Side-chain changes in a minibinder against a DUF559 domain-containing protein

The target is a DUF559 domain-containing protein, or possibly one domain of it, with this sequence: MTTFKEDQRRNSQPVARSRVPPKFKKPVSKGEQMLCSQLDIMKIGYEQEFRFNPDRRWKADFRIEGYQILVEVEGGAFCNGRHTRGQGYTDDCEKYSTAAAMGWTVIRGTTNQVKEGLVLKWIELAMERAKVA

The starting binder is a 94-residue minibinder: DELEEIPEAVEALAEALVADENGPYAVEILPDGTLATIRVENRRQLRSVERQFRRHGLRLESSFARRRGDEIRILALLRMPSGNEKWVLIILPQ

Backbone model:
């Protein structure tokens, strides 16, 4: 059954508006906020601050709903400390290698890469590949 | 309060598109209130939408396109007069 909005589109009606409340979820960083908006636009479901390993406190910024896909937006909240320190780099290697070994696809991007649409492109690519796996 | 209201700039844009002689346009606002989806039939209408952005103080900060079947989906990041940034989806036939 066709939705009301699609029926209105096919009738070439004048501009129609609907009021909807904004979502309550507030991402921590600017890059995360942008990605939330993009995922919402594309109607891709997601969870934020997802704990992918029950034995560790690691959280991924996003998990794509229905998929084994994690997304990290780097440089939004933590860029000045992590990749300029050896321990932060080592911790990241352990975190992301562990996720990969557990069968997760890990997508990492900067705030600028989110803004440019590259992270969304990678998410969609990973979703397409999961459908044939 | 902000969680329950559509931003004023999006409402103003929707009203301006109703009055735009280059119309018609189909406009939808996503359930979370973050975006208007604007369907245009051709590039002339796309340029008119971009003009309406400028007239309402909406500055285009970034945009990129994703192909979906026989549609082009343009995700445009607009900076509102308040300084906030919001994404708009513009759908153009291939």
């Amino acid at each position: 059954m066709t939705t009301f909005k699609e029926d209105q589109r096919r009738n070439s009606q004048p501009v129609a508006r609907s009021r909807v409340p904004p979502k309550f979820k507030k991402p921590v960083s600017k890059g995360e906020q942008m990605l939330c908006s993009q995922l919402d636009i594309m109607k891709i479901g997601y969870e934020q601050e997802f704990r992918f390993n029950p034995d560790r406190r690691w959280k991924a910024d996003f998990r794509i709903e229905g998929y084994q896909i994690l997304v990290e937006v780097e440089g939004g909240a933590f860029c000045n400390g992590r990749h300029t320190r050896g321990q932060g780099y080592t911790d990241d290697c352990e975190k992301y290698s562990t996720a990969a070994a557990m069968g997760w696809t890990v997508i990492r991007g900067t705030t600028n890469q989110v803004k440019e649409g590259l992270v969304l492109k990678w998410i969609e690519l990973a979703m397409e590949r999961a459908k044939v796996a | 309060d902000e969680l329950e209201e559509i931003p004023e700039a999006v409402e103003a844009l929707a009203e301006a598109l109703v009055a735009d002689e280059n119309g018609p346009y189909a406009v939808e606002i996503l359930p979370d209130g973050t975006l208007a989806t604007i369907r245009v039939e051709n590039r002339r209408q796309l340029r008119s939408v971009e003009r309406q952005f400028r007239r309402h103080g909406l500055r285009l900060e970034s945009s990129f396109a994703r192909r979906r079947g026989d549609e082009i989906r343009i995700l445009a990041l607009l900076r509102m007069p308040s300084g906030n940034e919001k994404w708009v989806l513009i759908i153009l036939p291939q």

The site is mostly helical and joins two stretches of the target, Lys30 to Lys43 and Val114 to Glu124. It mixes nonpolar side chains (Met34, Ile41, Met42, Leu120) with polar and charged ones (Ser37, Gln38, Asp40, Lys115, Glu116).

Every structure and effect on binding here is a computed estimate, plausible but unmeasured. Each design is built on and compared with the baseline, the best design so far, which is initially the starting binder. All changes are to the binder.

Problem. Phe64, on the binder's third strand, lies against target Gln38, Glu116, Gly117 and Leu120. If we make Phe64Leu, do we lose affinity?

Solution. Yes, predicted affinity falls, and Phe64 stays. The variant cannot be placed reliably on the target. A flat ring may cover the surface around Gly117, which has no side chain, better than a branched leucine does.

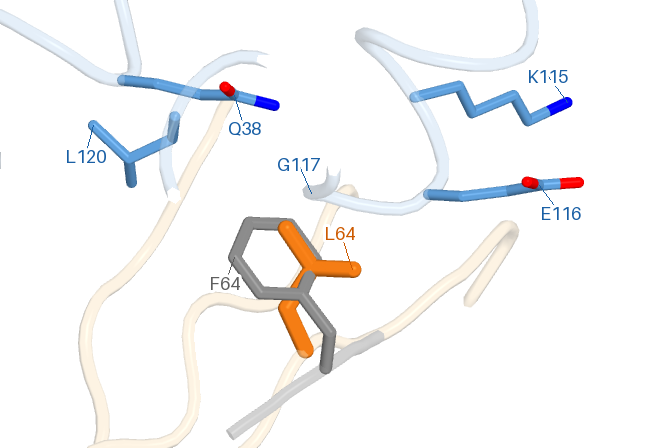
Phe64Leu overlaid on the baseline pose by target Gln38, Gly117 and Leu120, with the old side chain gray, the new one orange and target residues blue. Dashes in these pictures mark polar contacts in a single prediction; the text counts only contacts that most of the models share.

Problem. Binder Leu3 sits in a loop, with no lasting target contact. Is the Leu3Met version a better binder than the baseline?

Solution. No, they are predicted to be on par, and the change is dropped. The binder shifts and its Leu75 reaches target Leu120, but methionine itself finds no steady partner.

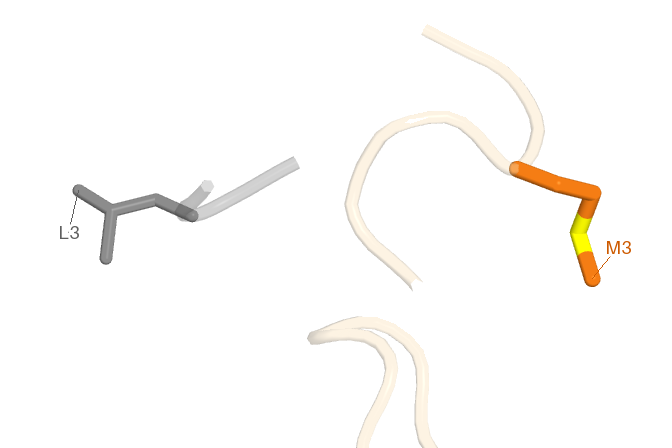
Leu3Met, with no target residue near enough to draw.

Problem. Binder Asp32, in a loop, lies near the like charge of target Asp40. Is Asp32Met good or bad for binding?

Solution. Neither, in the prediction, so the baseline stands. The pose moves and Met32 makes no consistent contact. The repulsion it removes is probably minor.

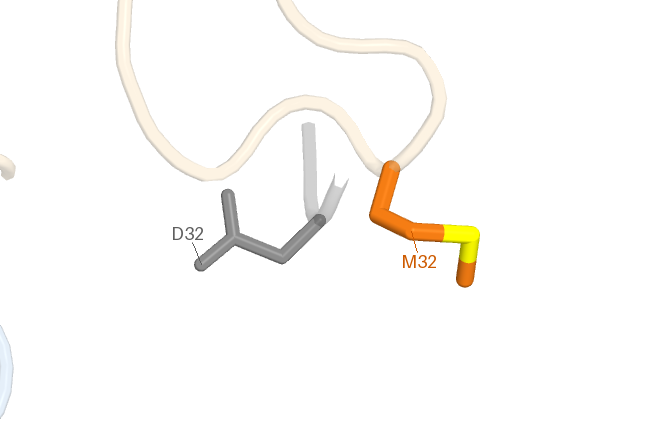
Asp32Met, with no target residue in range.

Problem. Binder Glu15, in the first helix, has no regular partner on the target. Is Glu15His affinity-enhancing, affinity-reducing or affinity-neutral?

Solution. Affinity-neutral as modelled, and Glu15 stays. Although the pose shifts, histidine also remains out of the interface, so this charge seems to matter little.

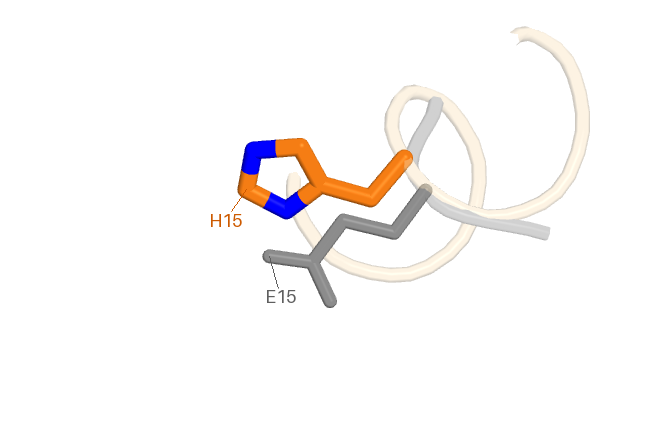
Glu15His, with no target residue nearby.

Problem. Binder Glu5 is a loop residue with no stable hold on the target. If we make Glu5Phe, do we lose affinity?

Solution. No, predicted affinity is kept, but the baseline is unchanged. Binder Leu75 meets target Leu120 in a shifted pose, while the new ring finds no target surface to settle on.

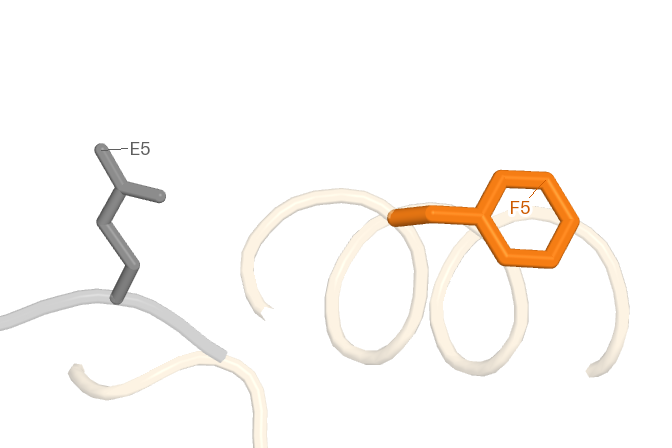
Glu5Phe, with no target residue close enough to show.

Problem. Binder Val27, on the first strand, does not engage the target. Does Val27Thr make a better binder?

Solution. No, the two are computed to be about equal, and Val27 stays. Threonine adds a hydroxyl in a similar shape and remains outside the interface, though the pose moves.

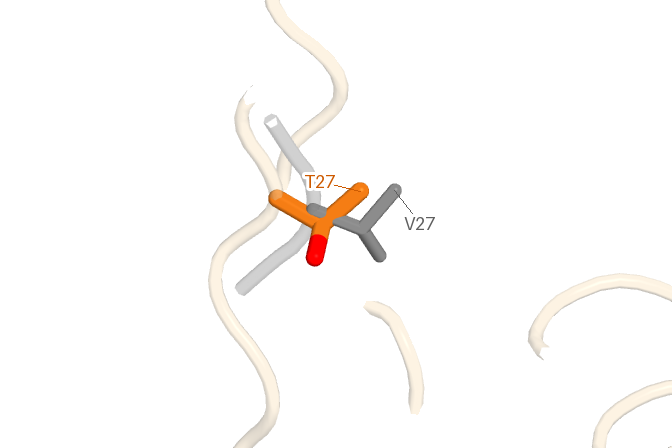
Val27Thr, with no target residue in range.

Problem. Binder Leu75, on the fourth strand, nestles against target Gln38, Ile41 and Met42. Good or bad for binding: Leu75Thr?

Solution. Bad, by prediction, so it is dropped. No dependable pose emerges. Threonine is probably too short and polar for this largely greasy patch.

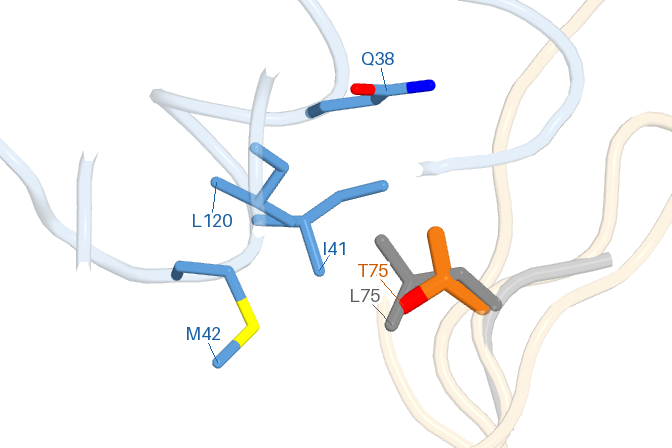
Leu75Thr overlaid on the baseline pose by target Gln38, Ile41, Met42 and Leu120.

Problem. Binder Val18, in the first helix, has no steady contact, while Phe64 covers the patch around target Gly117. How would you categorise Val18Leu/Phe64Thr?

Solution. Affinity-reducing in the prediction, and neither change is kept. The binder's placement becomes uncertain. Losing the ring is the likelier cause, given Phe64Leu, but the two changes are not separated.

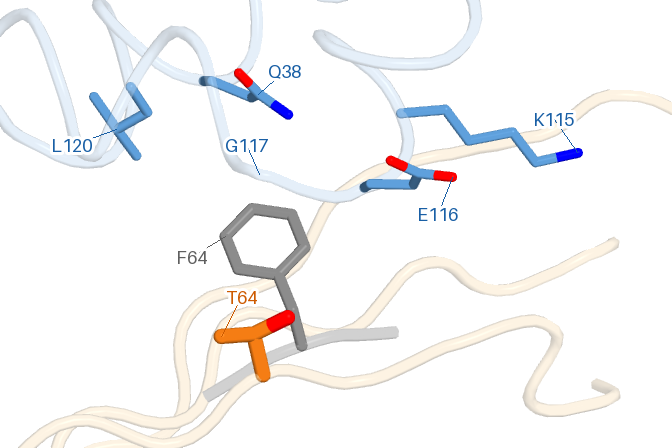
Phe64Thr beside target Gln38, Glu116, Gly117 and Leu120.

Problem. Return to binder Leu75 and its target neighbours Gln38, Ile41 and Met42. If we make Leu75Tyr, do we lose affinity?

Solution. Yes, modelled affinity falls, and the baseline keeps leucine. With no trustworthy pose, contacts cannot explain this, though the larger ring may fit poorly in these surroundings.

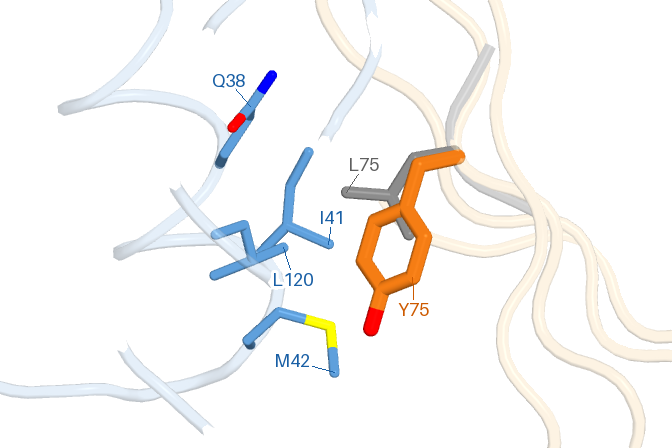
Leu75Tyr overlaid on the baseline pose by target Gln38, Ile41, Met42 and Leu120.

Problem. Binder Ile29, on the first strand, makes no persistent target contact. Is the Ile29Glu version a better binder?

Solution. No, they are predicted to be level, and Ile29 stays. The added charge finds no stable partner, which probably explains the lack of effect.

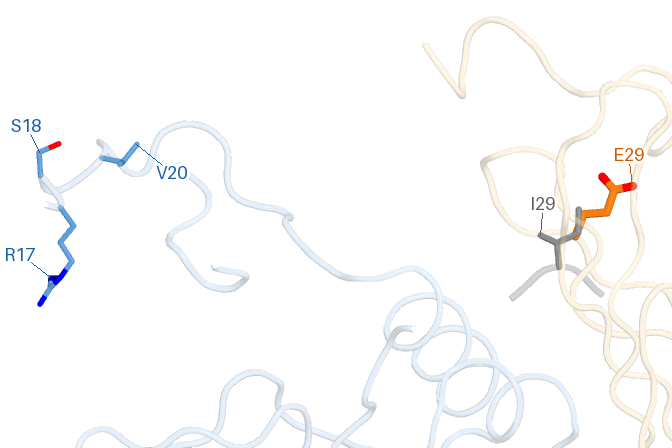
Ile29Glu with target Arg17, Ser18 and Val20.

Problem. Binder Arg73, on the fourth strand, rests on target Met42. Is Arg73Trp good or bad for binding?

Solution. Good, as computed, and this becomes the baseline. The pose shifts, with Trp73 still on Met42. A broad, uncharged indole likely suits the nonpolar methionine better than arginine does.

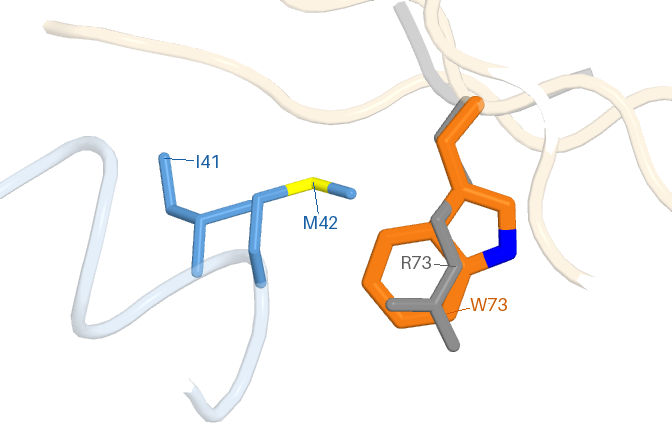
Arg73Trp beside target Ile41 and Met42.

Problem. Binder Ser62, on the third strand, touches target Lys115 and hydrogen-bonds to its backbone. Does Ser62Asp enhance affinity, reduce it or leave it alone?

Solution. It greatly reduces predicted affinity and is dropped. Asp62 still touches Lys115, but the hydrogen bond disappears. In the shifted pose, a new salt bridge from binder Glu28 to target Lys43 does not compensate. Aspartate cannot donate a hydrogen bond as serine can, and its charge may be unwelcome against the backbone.

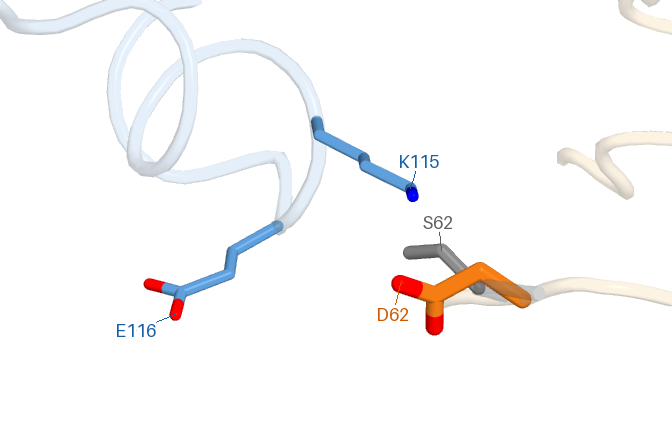
Ser62Asp beside target Lys115 and Glu116.

Problem. Binder Glu61, on the third strand, only grazes target Lys115, while Leu75 meets target Gln38, Ile41 and Met42. If we make Glu61Asp/Leu75Tyr, do we lose affinity?

Solution. No, we gain predicted affinity, and both changes join the baseline. Asp61 has no lasting contact, and Tyr75 lies across target Ile41, Met42 and Leu120. As the binder shifts, its Glu28 pairs with target Lys43, its Leu30 meets Asp40 and its Ala36 meets Ile41. Its Ser62 lets go of target Lys115, and its Phe64 leaves Leu120.

Leu75Tyr alone is unfavorable in the starting binder, so its effect appears to depend on context. Neighbouring Trp73, the new Asp61 or both may allow a pose with room for the ring. Neither change in this pair can take sole credit.

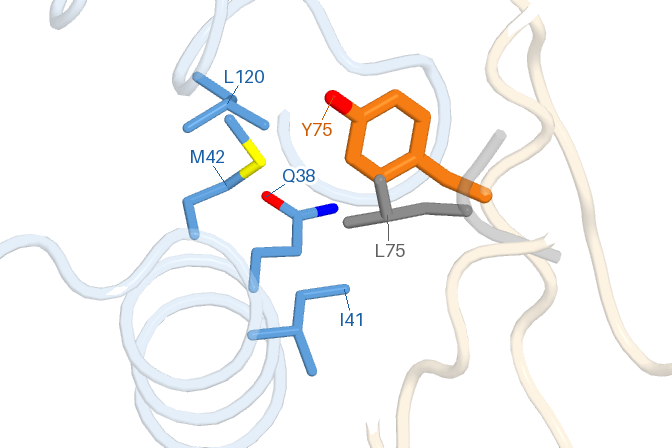
Leu75Tyr beside target Gln38, Ile41, Met42 and Leu120.

Problem. Binder Leu3 has no regular target contact, and Leu89, on the fifth strand, just brushes target Ile41. Is the Leu3Arg/Leu89Tyr version a better binder?

Solution. No, it is predicted to be far poorer, and both changes are dropped. No convincing pose is found. Tyrosine may crowd the region around target Ile41, although an effect of the arginine cannot be excluded.

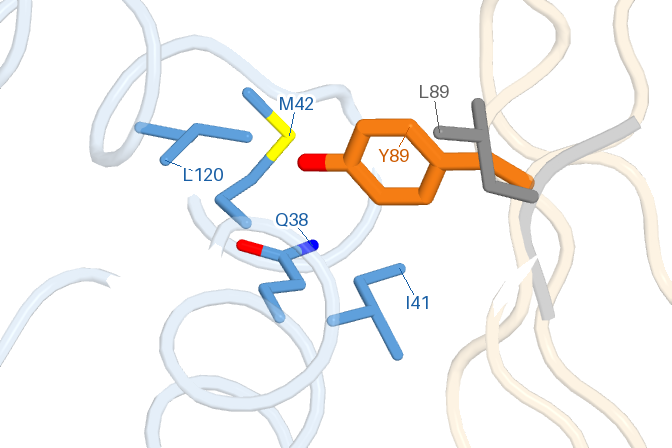
Leu89Tyr overlaid on the baseline pose by target Gln38, Ile41, Met42 and Leu120.

Problem. Binder Trp87, on the fifth strand, contacts target Met34, Ser37, Gln38 and Lys115, and its backbone hydrogen-bonds to Ser37. Good or bad for binding: Trp87Tyr?

Solution. Good, in the prediction, and Tyr87 enters the baseline. It gives up Lys115, keeps the other contacts and adds a hydrogen bond to Gln38. Binder Ser63 now bonds to the backbone of target Lys115, while binder Ala36 leaves target Ile41. Tyrosine probably suits this partly polar spot by combining a ring with a hydroxyl.

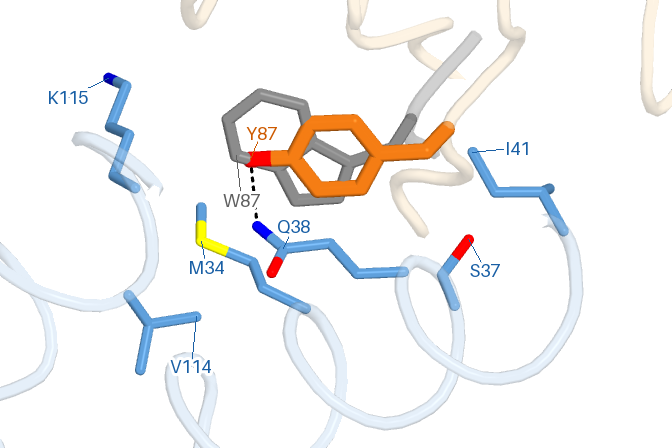
Trp87Tyr beside target Met34, Ser37, Gln38 and Lys115.

Problem. In this baseline, binder Phe64 lies against target Gln38, Glu116, Gly117 and, once again, Leu120. How would you categorise Phe64Val?

Solution. Strongly affinity-reducing as modelled, so Phe64 stays. The variant has no reliable placement. Like leucine and threonine, valine presumably cannot replace the reach and flat face of the ring.

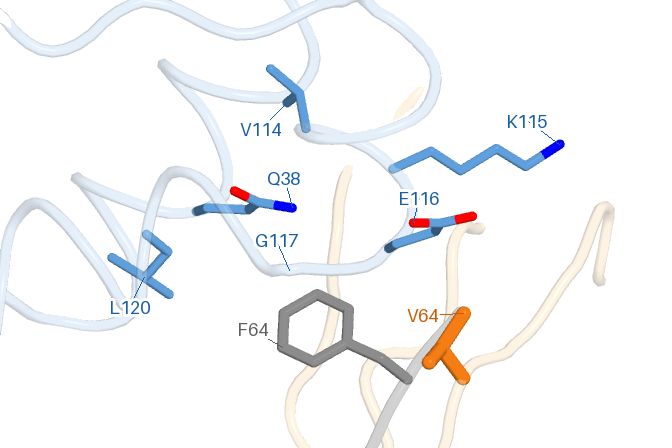
Phe64Val beside target Gln38, Glu116, Gly117 and Leu120.

Problem. Binder Tyr87 sits against target Met34, Ser37 and Gln38, with hydrogen bonds to Ser37 and Gln38. If we make Tyr87Ser, do we lose affinity?

Solution. Yes, predicted affinity falls sharply, and Tyr87 stays. Serine touches only Ser37. The binder moves, bringing its Leu77 onto target Met34 and Lys115 and its Leu89 onto Ile41, but pulling its Phe64 off Gln38 and its Tyr75 off Ile41. A hydroxyl without the ring's reach seems insufficient.

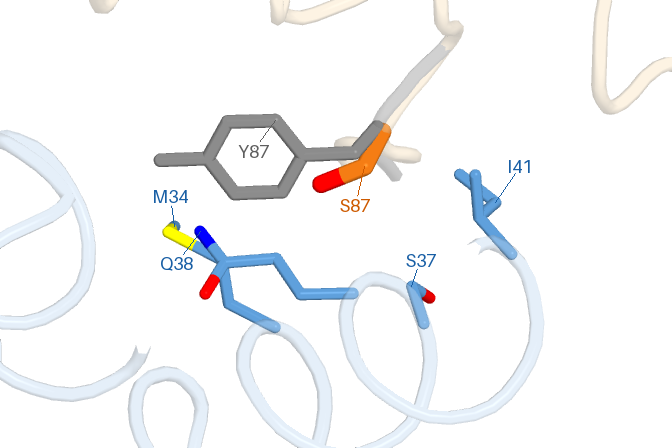
Tyr87Ser beside target Met34, Ser37, Gln38 and Ile41.

Problem. Start again from binder Tyr87, against target Met34, Ser37 and Gln38. Does Tyr87Val make a better binder?

Solution. No, it is computed to be much poorer, and the baseline stands. Valine keeps the backbone bond to Ser37 and touches target Ser37 and Ile41, but loses Met34 and Gln38. The binder again shifts, with its Leu89 gaining Ile41, its Phe64 losing Gln38 and its Tyr75 losing Ile41. A small nonpolar group apparently cannot stand in for the ring either.

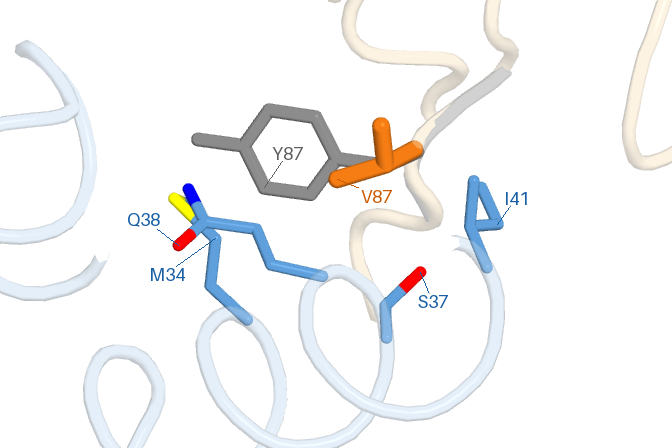
Tyr87Val beside target Met34, Ser37, Gln38 and Ile41.

The best design overall carries Glu61Asp/Arg73Trp/Leu75Tyr/Trp87Tyr. It is predicted to bind far better than the starting binder, with a confidently modelled interface. Its sequence is: DELEEIPEAVEALAEALVADENGPYAVEILPDGTLATIRVENRRQLRSVERQFRRHGLRLDSSFARRRGDEIWIYALLRMPSGNEKYVLIILPQ

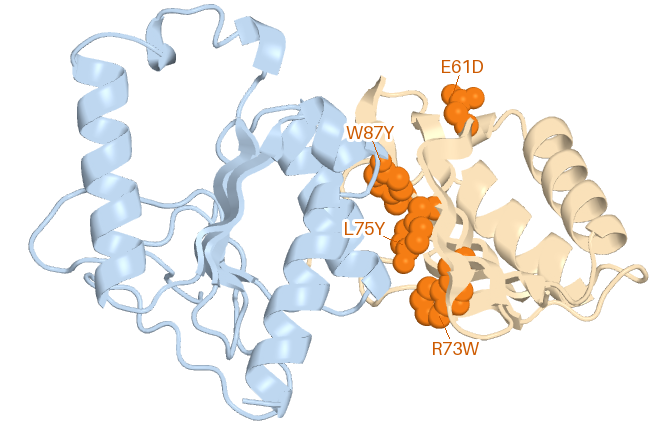
The whole final complex, with the target pale blue, the binder pale orange and side chains that differ from the start as orange spheres.

Against this target, the predictions favor aromatic side chains displayed on the binder's strands. They favor phenylalanine at 64 over target Gln38, Glu116, Gly117 and Leu120, tryptophan at 73 on target Met42, and tyrosine at 87 against target Met34 and Ser37, hydrogen-bonded to Gln38. Tyrosine at 75 covers target Ile41, Met42 and Leu120, but is favored only in designs that also carry Trp73 and Asp61.

Around these rings, binder Ser63 bonds to the backbone of target Lys115, and binder Leu30 rests on target Asp40. Binder Glu28, Arg68 and Glu85 form salt bridges with target Lys43, Glu124 and Lys30, respectively, though no design tests these positions. The predictions argue against smaller, non-aromatic side chains at 64 and 87, threonine at 75, aspartate at 62 and possibly tyrosine at 89, and show little to gain from single changes outside the interface.